The target is an SRPBCC family protein from Bacteroidota, or possibly one domain of it, and the binder is a nanobody. Nothing here has been measured: the structures and the effects on binding all come from computational prediction.

Target sequence: MRKSTTQTISISVQYDMVFEYISNPLTQKEWAINFIKDVKKVDNSFIAITPFGEIPLAFKSDKEMGIIDIILGGGEPIPTRLIKNNGGCEYVFTLFQPKEMPDSVWENEGIPGLIEELKALKSILERK

Starting nanobody: EVQLVESGGGLVQAGGSLRLSCVASGIDFRSKRIAWYRQPPGNERDWVATISIVGTRYADSVKGRFTVSRDNAKNTLYLQMNSLEPEDTATYYCWDFARMIWGQGTLVTVSS

Co-folded model of the target and the binder:
């Protein structure tokens, strides 16, 4: 069974604004700060610019159900959910340890890195 | 090919200081999250320190003695190690989180 972490963060911004921001592939570079350098649109698809080169980026989302699945390189969806909470929302992010990532790196970089990215997301959205 | 090259290791007496460097060869080193780890003889790699866009973090065993920094103009990550103890003896590695690569390591030996 793969190690995983589920992190949540409360965002004091209305649901529609948060959903539109997170589900937009072009905004990922603003908060997914540990990996994505840029995102560009090529025809009808998106490409993430990463230290490994250009990787396909896609989203599978449903605004009514609060689904925002992030798909990098055609791999398994990274499941995230947005949950309405009165005038704000709760963002839920489940990340699985990559097969090649050592446990010490997962514990000291993977998990804390996700927490930092979610805090950046909150900070960006709440400043608007 | 991307390579991380550590340097600055050596033999030092307890209480002494060393400064380690990690240089990325062949590409832009400006990764947003990069770290130092160490592997004591016969043991697993342990986390030492991380520098990221939000700041620096340190393992409890090195807080107050070690300082991580970087010079983006030189594509270099540094680890300033002060008040060295024999238990700091290890091979020190840098790690680029986004690329998931290690450097080759530099040996630090702290004699009592």
């Amino acid at each position: 069974m793969r190690k995983s972490t589920t992190q949540t963060i409360s965002i004091s911004v209305q649901y529609d604004m948060v959903f539109e921001y997170i589900s937009n592939p072009l905004t990922q570079k603003e908060w997914a700060i540990n990996f994505i350098k840029d995102v560009k649109k090529v025809d009808n698809s998106f490409i993430a610019i990463t230290p490994f080169g250009e990787i396909p980026l896609a989203f599978k989302s449903d605004k009514e159900m609060g689904i925002i699945d992030i798909i990098l390189g055609g791999g398994e969806p990274i499941p995230t959910r947005l949950i309405k909470n009165n005038g704000g929302c709760e963002y839920v992010f489940t990340l699985f340890q990559p097969k090649e990532m050592p446990d010490s790196v997962w514990e000291n970089e993977g998990i804390p890195g996700l927490i930092e990215e979610l805090k950046a997301l909150k900070s960006i959205l709440e400043r608007k | 090919e991307v390579q991380l090259v550590e340097s600055g290791g050596g033999l030092v007496q307890a209480g002494g200081s060393l400064r380690l460097s990690c240089v990325a060869s062949g590409i832009d080193f400006r990764s947003k999250r990069i770290a130092w780890y160490r592997q004591p003889p016969g043991n697993e790699r342990d986390w030492v320190a991380t520098i990221s866009i939000v700041g620096t973090r340190y393992a409890d065993s090195v807080k107050g003695r070690f300082t991580v920094s970087r010079d983006n103009a030189k594509n270099t990550l540094y680890l300033q190690m002060n008040s060295l103890e024999p238990e700091d003896t290890a091979t020190y590695y840098c790690w680029d989180f986004a690329r998931m690569i290690w450097g080759q390591g530099t040996l630090v030996t702290v004699s009592s």

The site consists of a helical stretch of the target, from S104 to E116, and the loops beside it. The helix presents two acidic side chains, E109 and E116, along with V105, N108 and P112, while the loops contribute I33, N34, P51 and M101. Residues are numbered sequentially along each chain, with no antibody numbering scheme.

In the starting complex, binder R33 in CDR1 forms salt bridges with both glutamates. Binder W47 and T50 hydrogen-bond to target E109, and binder S52 to target E116. CDR3 lies across the loops and the helix, and the framework residues Y37 and W102 rest on target V105.

The first variant pairs I34->M in CDR1 with V54->S in CDR2, and owing to these substitutions the modelled complex strengthens. Binder position 34 has no steady contact with the target before or after. Binder V54 only leans on target E116, whereas serine also hydrogen-bonds to it through side chain and backbone, and the neighbouring binder I53 now touches it too. A hydroxyl suits a carboxylate better than a methyl group does, but the credit cannot be divided between the substitutions. Both enter the running best.

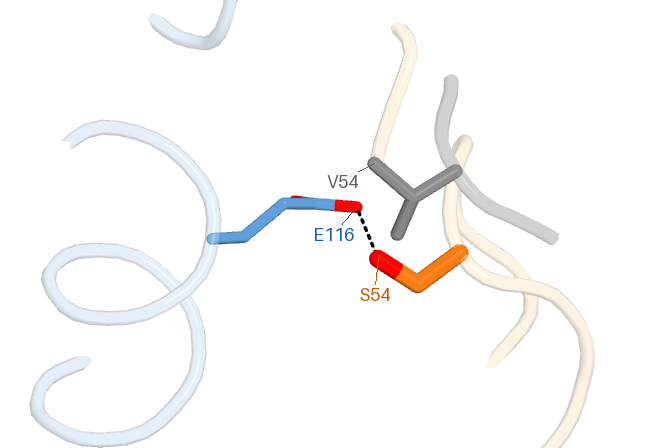
V54->S beside target E116, with the old side chain in gray, the new one in orange and the target in blue. Dashes in these pictures mark polar contacts in a single prediction; the text follows the consensus of the predictions, so the two can differ.

Following F97->H in CDR3, predicted binding is enhanced. Phenylalanine spreads over target N34, M101, E109 and G110, while histidine settles on E109. Binder R33 gains contact with target P112 and G113, although binder W47 loses its hydrogen bond to E109. A smaller, polar ring may be a better neighbour for the carboxylate, even though it covers less surface. H97 is carried forward.

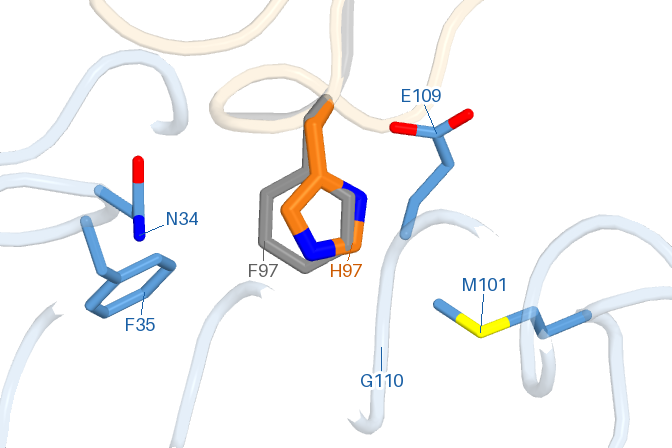
F97->H among target N34, F35, M101, E109 and G110.

With A98->S in CDR3, computed binding comes out about equal to the running best. Alanine only grazes target N34, F35, P51 and F52. Serine makes a hydrogen bond to the backbone of N34, while binder R33 loses its packing against target E109. The new bond may do little more than repay the cost of taking a hydroxyl out of water, and A98 stays.

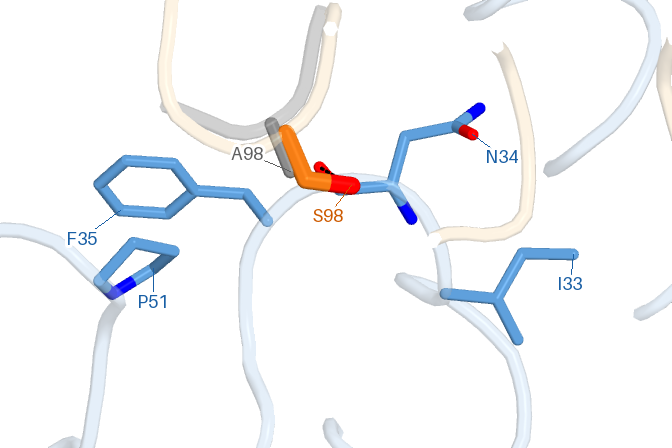
A98->S near target I33, N34, F35 and P51.

The substitution A35->T in CDR1 greatly weakens predicted affinity. Alanine just reaches target E109. Threonine presses against it and hydrogen-bonds to it, but binder R33 and T50 both lose their packing on that glutamate. The branched side chain seems to intrude on an already well-filled space, and it is not kept.

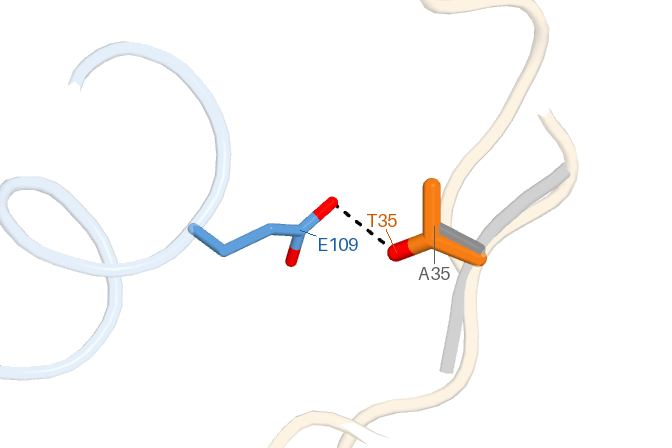
A35->T beside target E109.

Owing to A35->S, the modelled complex weakens, though less than with threonine. Serine also adds a hydrogen bond to target E109, but the one from binder T50 disappears, as do the contacts of binder K32 with target I33 and binder R33 with target G113. The new donor appears to displace an existing partner of the glutamate. The running best retains alanine.

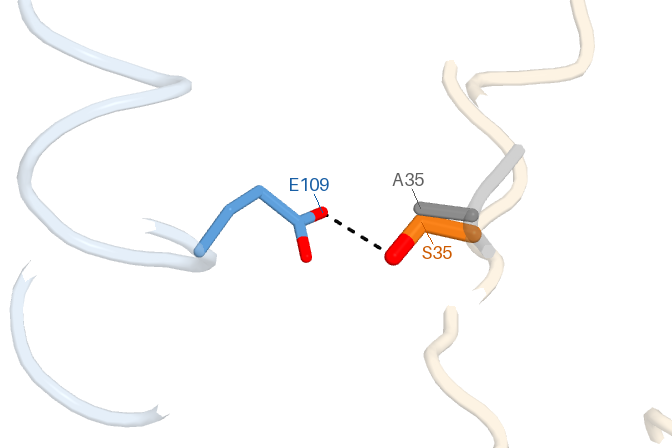
A35->S beside target E109.

Following I53->V in CDR2, predicted binding is enhanced. Valine keeps what isoleucine has: contact with target I33 and E116, and a backbone hydrogen bond to E116. Elsewhere, binder M100 loses contact with target F52. The contacts do not explain the gain. V53 joins M34, S54 and H97 in the running best.

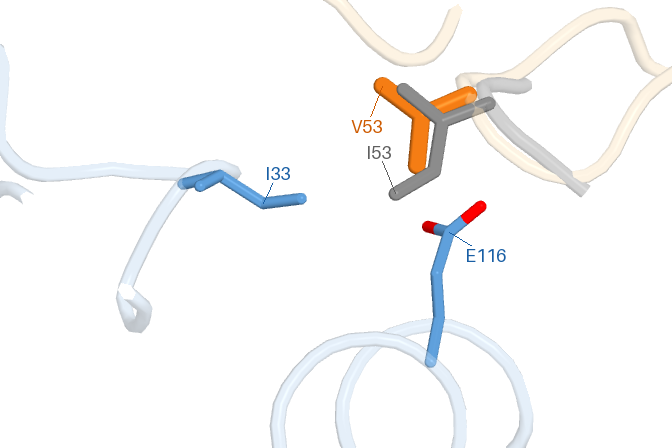
I53->V with target I33 and E116.

With S52->E in CDR2 and R99->K in CDR3, computed binding comes out far weaker than for the running best. Lysine rests on target P51 as arginine does. Glutamate, however, gives up the serine's hydrogen bond to target E116, and binder S54 loses its side-chain hydrogen bond and packing there too. Repulsion between carboxylates is the likely cause, although neither substitution is tested alone. Both are dropped.

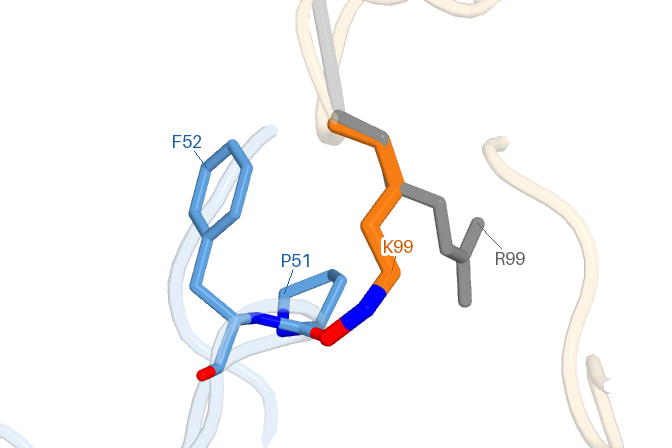
R99->K near target P51 and F52.

The substitution H97->W weakens predicted affinity. In the running best, histidine touches target M101 and E109. Tryptophan extends to N34, V105 and G110 as well, and hydrogen-bonds to the backbone of N34. Among the shifts around it, binder F29 leaves target K37 and P51, and binder R99 comes close to the like charge of K37. The large ring may win its contacts at the expense of the surrounding fit, and histidine stays.

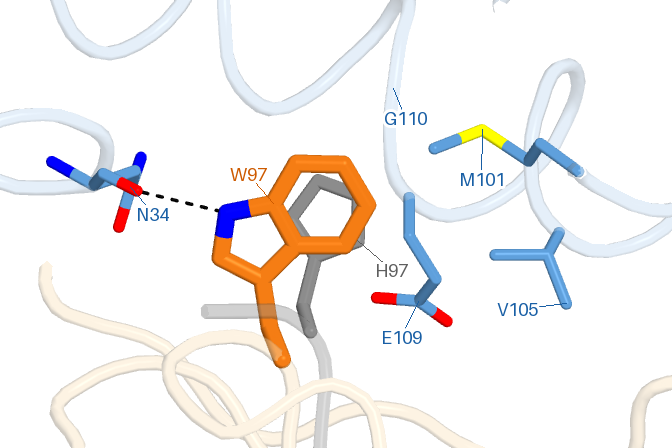
H97->W among target N34, M101, V105, E109 and G110.

After F29->Y in CDR1, the modelled complex stays about as strong as before. Tyrosine preserves the ring's contacts with target K37 and P51 and adds a hydrogen bond to the backbone of target I33, while the backbone of binder D28 bonds to K37. These polar groups may be served about as well by water. The substitution is not adopted.

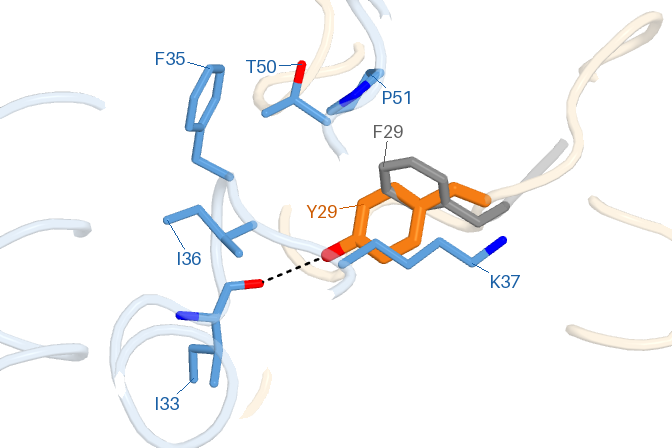
F29->Y with target I33, F35, I36, K37, T50 and P51.

Following R57->K in CDR2, predicted binding is reduced. Arginine only brushes target N108 and P112 in the running best, and the shorter lysine makes no steady contact. Binder M100 loses target P98, while binder W95 gains target E109. The charge is unchanged, and these small shifts do not clearly account for the loss. R57 remains.

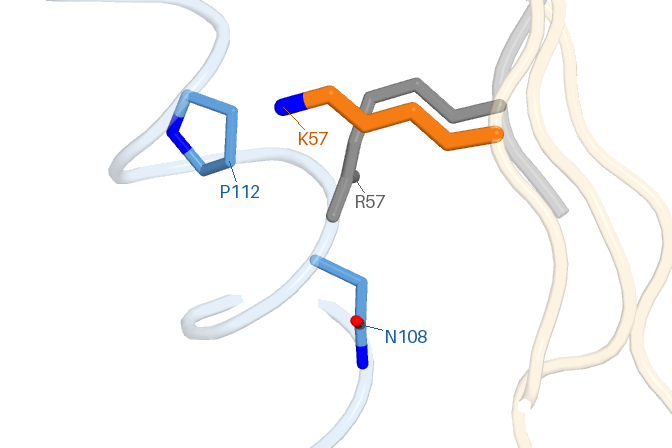
R57->K near target N108 and P112.

With R33->K and S52->Y together, computed binding comes out far weaker than for the running best. The original arginine bridges target E109 and E116, and the serine hydrogen-bonds to E116. The variant cannot be placed reliably on the target, so its contacts are unknown. Lysine may be unable to span both acids as a guanidinium group does, and tyrosine may be too bulky, but their effects cannot be separated. Neither is kept.

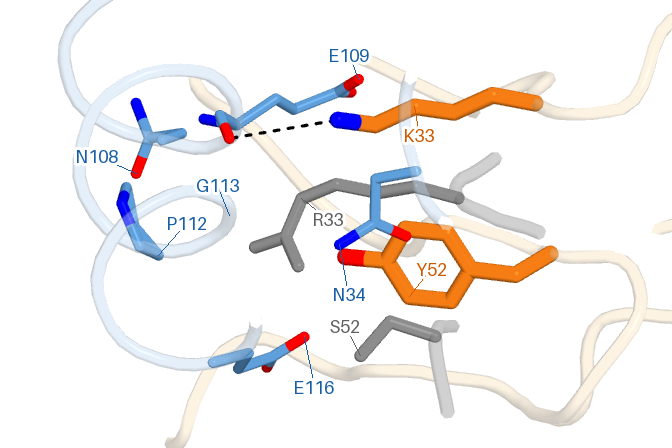
R33->K and S52->Y with target N34, N108, E109, P112, G113 and E116.

The substitution H97->Y lowers predicted affinity. Tyrosine adds target N34 and G110 to the histidine's contacts, much as the original phenylalanine does. Despite small gains elsewhere, binder R33 comes away from target P112 and G113, and binder Y37 loses a hydrogen bond to target E109. A larger ring again seems to disturb the residues around this glutamate, and the running best is unchanged.

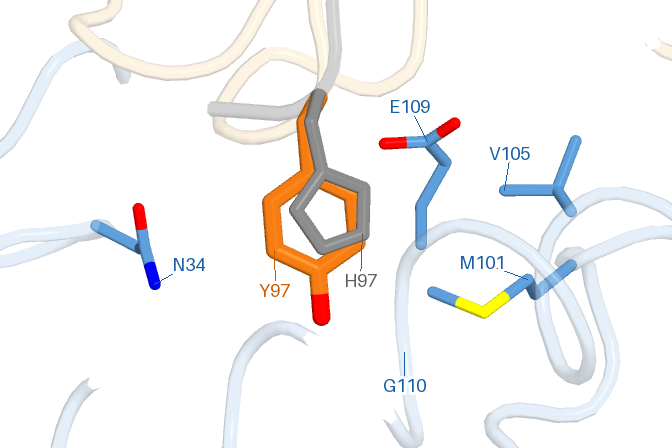
H97->Y among target N34, M101, V105, E109 and G110.

Owing to A35->M, the modelled complex weakens greatly. No dependable binding geometry emerges, so there are no new contacts to compare with the alanine's light touch on target E109. Taken with serine and threonine, the result suggests that there is little room here for more than a methyl group. A35 stays.

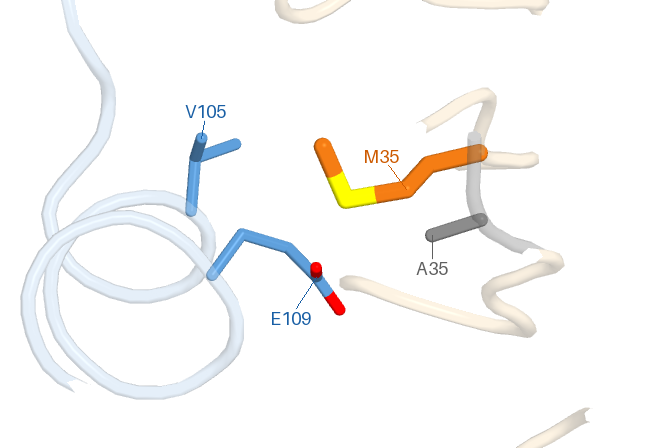
A35->M with target V105 and E109.

Following H97->G, predicted binding is reduced. The ring's contacts with target M101 and E109 vanish, and glycine only skims target N34 and P51. Binder W95 and M100 pick up contacts, but binder F29 loses its own, and binder V53 loses its backbone hydrogen bond to target E116. Removing the side chain probably leaves a gap and loosens CDR3. Glycine is not carried forward.

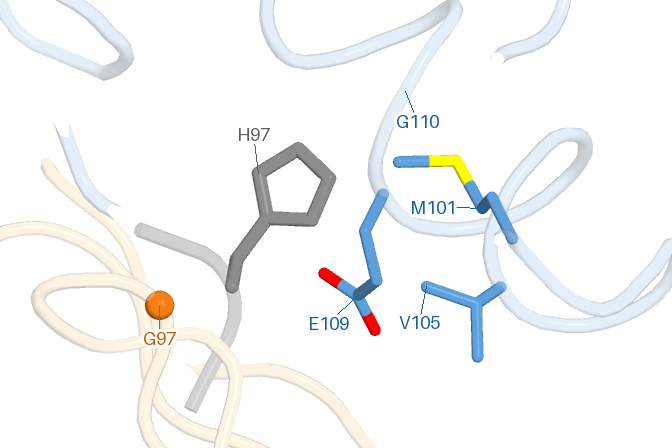
H97->G with target M101, V105, E109 and G110.

With M100->R in CDR3, computed binding comes out about level with the running best. Methionine lies on target P98 and M101, whereas arginine lies on target F52. One long, flexible side chain apparently serves about as well as another against these loops. Methionine is retained.

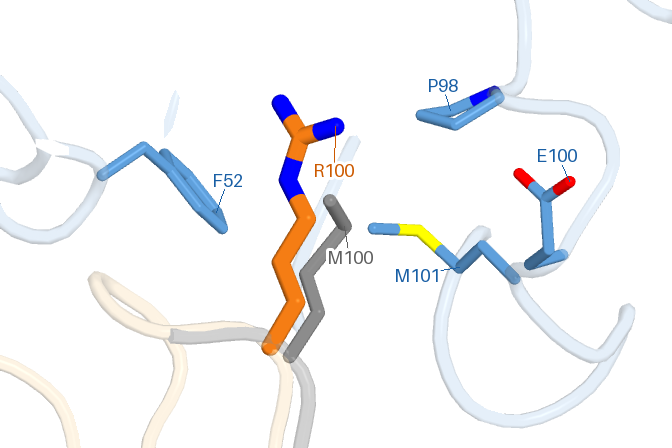
M100->R near target F52, P98, E100 and M101.

Combining F29->Y with M100->R leaves predicted affinity essentially as it is. Tyrosine keeps target K37 but loses P51, and arginine adds target F52 to the methionine's contacts. Binder D28 forms a salt bridge with target K37, and binder W95 reaches target E109. Substitutions that are neutral separately are thus neutral together, despite the added contacts, and the pair is not adopted.

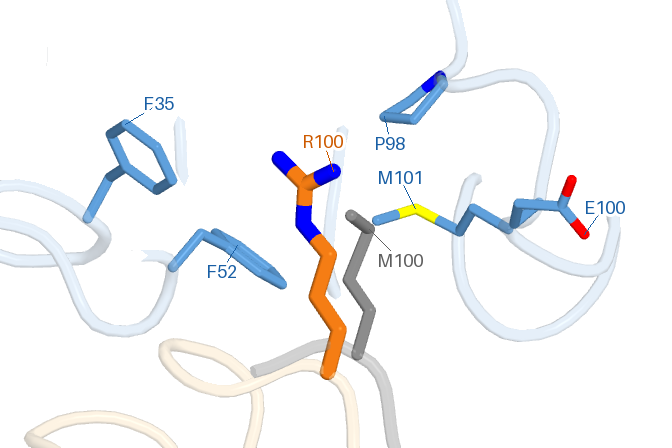
M100->R with target F35, F52, P98, E100 and M101.

Owing to R99->M in CDR3, the modelled complex weakens. Both side chains rest on target P51, so the contacts offer no explanation. The lost positive charge might matter near an acidic site, but that is conjecture. R99 stays.

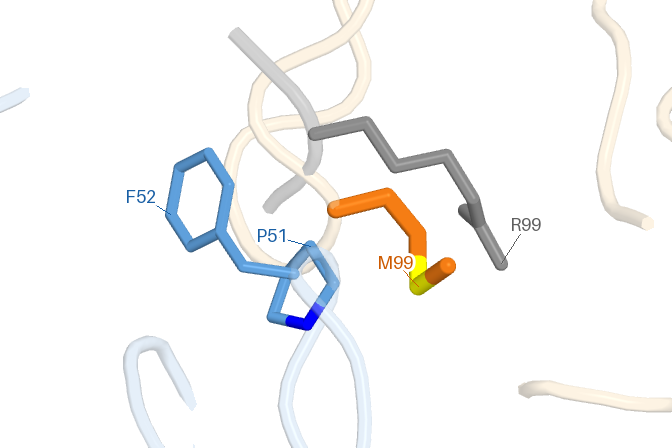
R99->M near target P51 and F52.

Following K32->P in CDR1, predicted binding is practically unaltered. Lysine and proline both make only glancing contact with target I33 and N34, and binder R33 loses its contact with target G113. The loop seems to tolerate a stiffer backbone here without profiting from it. The running best keeps lysine.

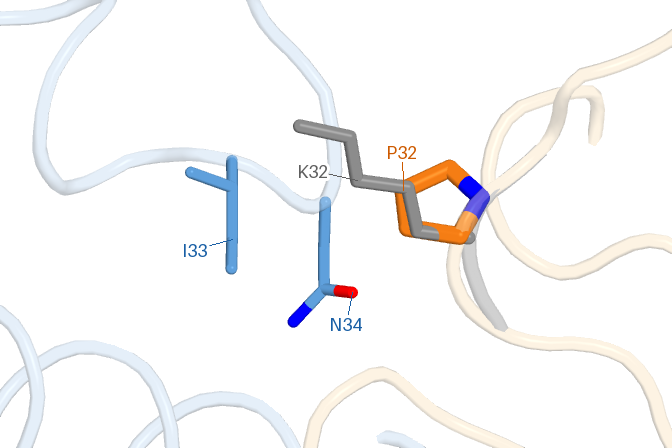
K32->P near target I33 and N34.

With H97->T, computed binding comes out far weaker than for the running best. Threonine loses target M101 and scarcely reaches E109, which binder W95 now touches. A short, branched side chain probably cannot stand in for the ring, polar though it is. The contacts do not show why it costs more than glycine, and it is not kept.

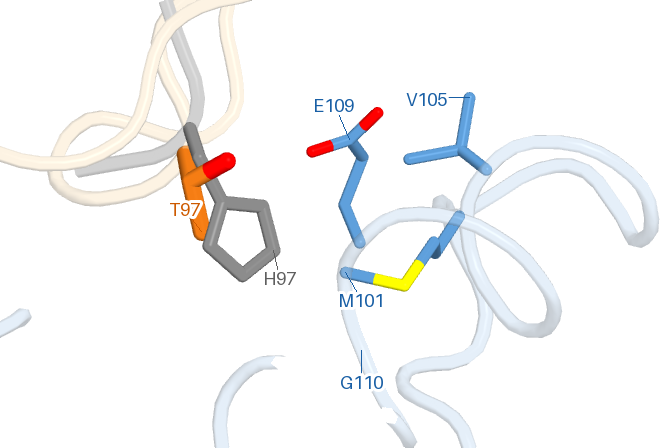
H97->T with target M101, V105, E109 and G110.

The best design overall carries I34->M, I53->V, V54->S and F97->H. It is predicted to bind far better than the starting nanobody, and its interface is modelled with confidence.

Final nanobody: EVQLVESGGGLVQAGGSLRLSCVASGIDFRSKRMAWYRQPPGNERDWVATISVSGTRYADSVKGRFTVSRDNAKNTLYLQMNSLEPEDTATYYCWDHARMIWGQGTLVTVSS

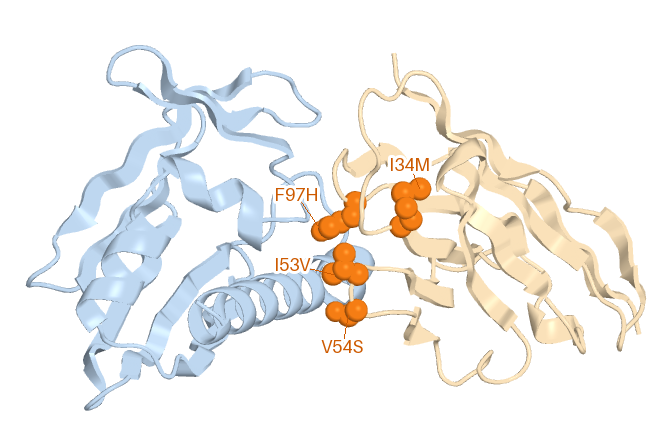
The whole final complex, with the target in pale blue, the binder in pale orange and the side chains that differ from the start as orange spheres.

The predictions favor a binder organized around target E109 and E116. An arginine at binder position 33 pairs with both, and hydroxyl groups complete the arrangement: binder Y37 and T50 for E109, and the small serines at binder positions 52 and 54 for E116. Between those serines, valine is preferred to isoleucine. At binder position 97, histidine does better than both larger rings and smaller residues. Nonpolar contacts surround this polar centre, with binder Y37, W95 and W102 on target V105, binder W47 on target N108, and binder F29 and M100 on the adjoining surface, where tyrosine and arginine, respectively, are tolerated.

The predictions also favor keeping alanine at binder position 35 and arginine at positions 57 and 99. They argue against an acidic or bulky residue at binder position 52, although that evidence comes only from paired substitutions. Extra hydrogen bonds or wider contact do not by themselves improve predicted binding, and additions that displace the existing partners of the two glutamates are best avoided.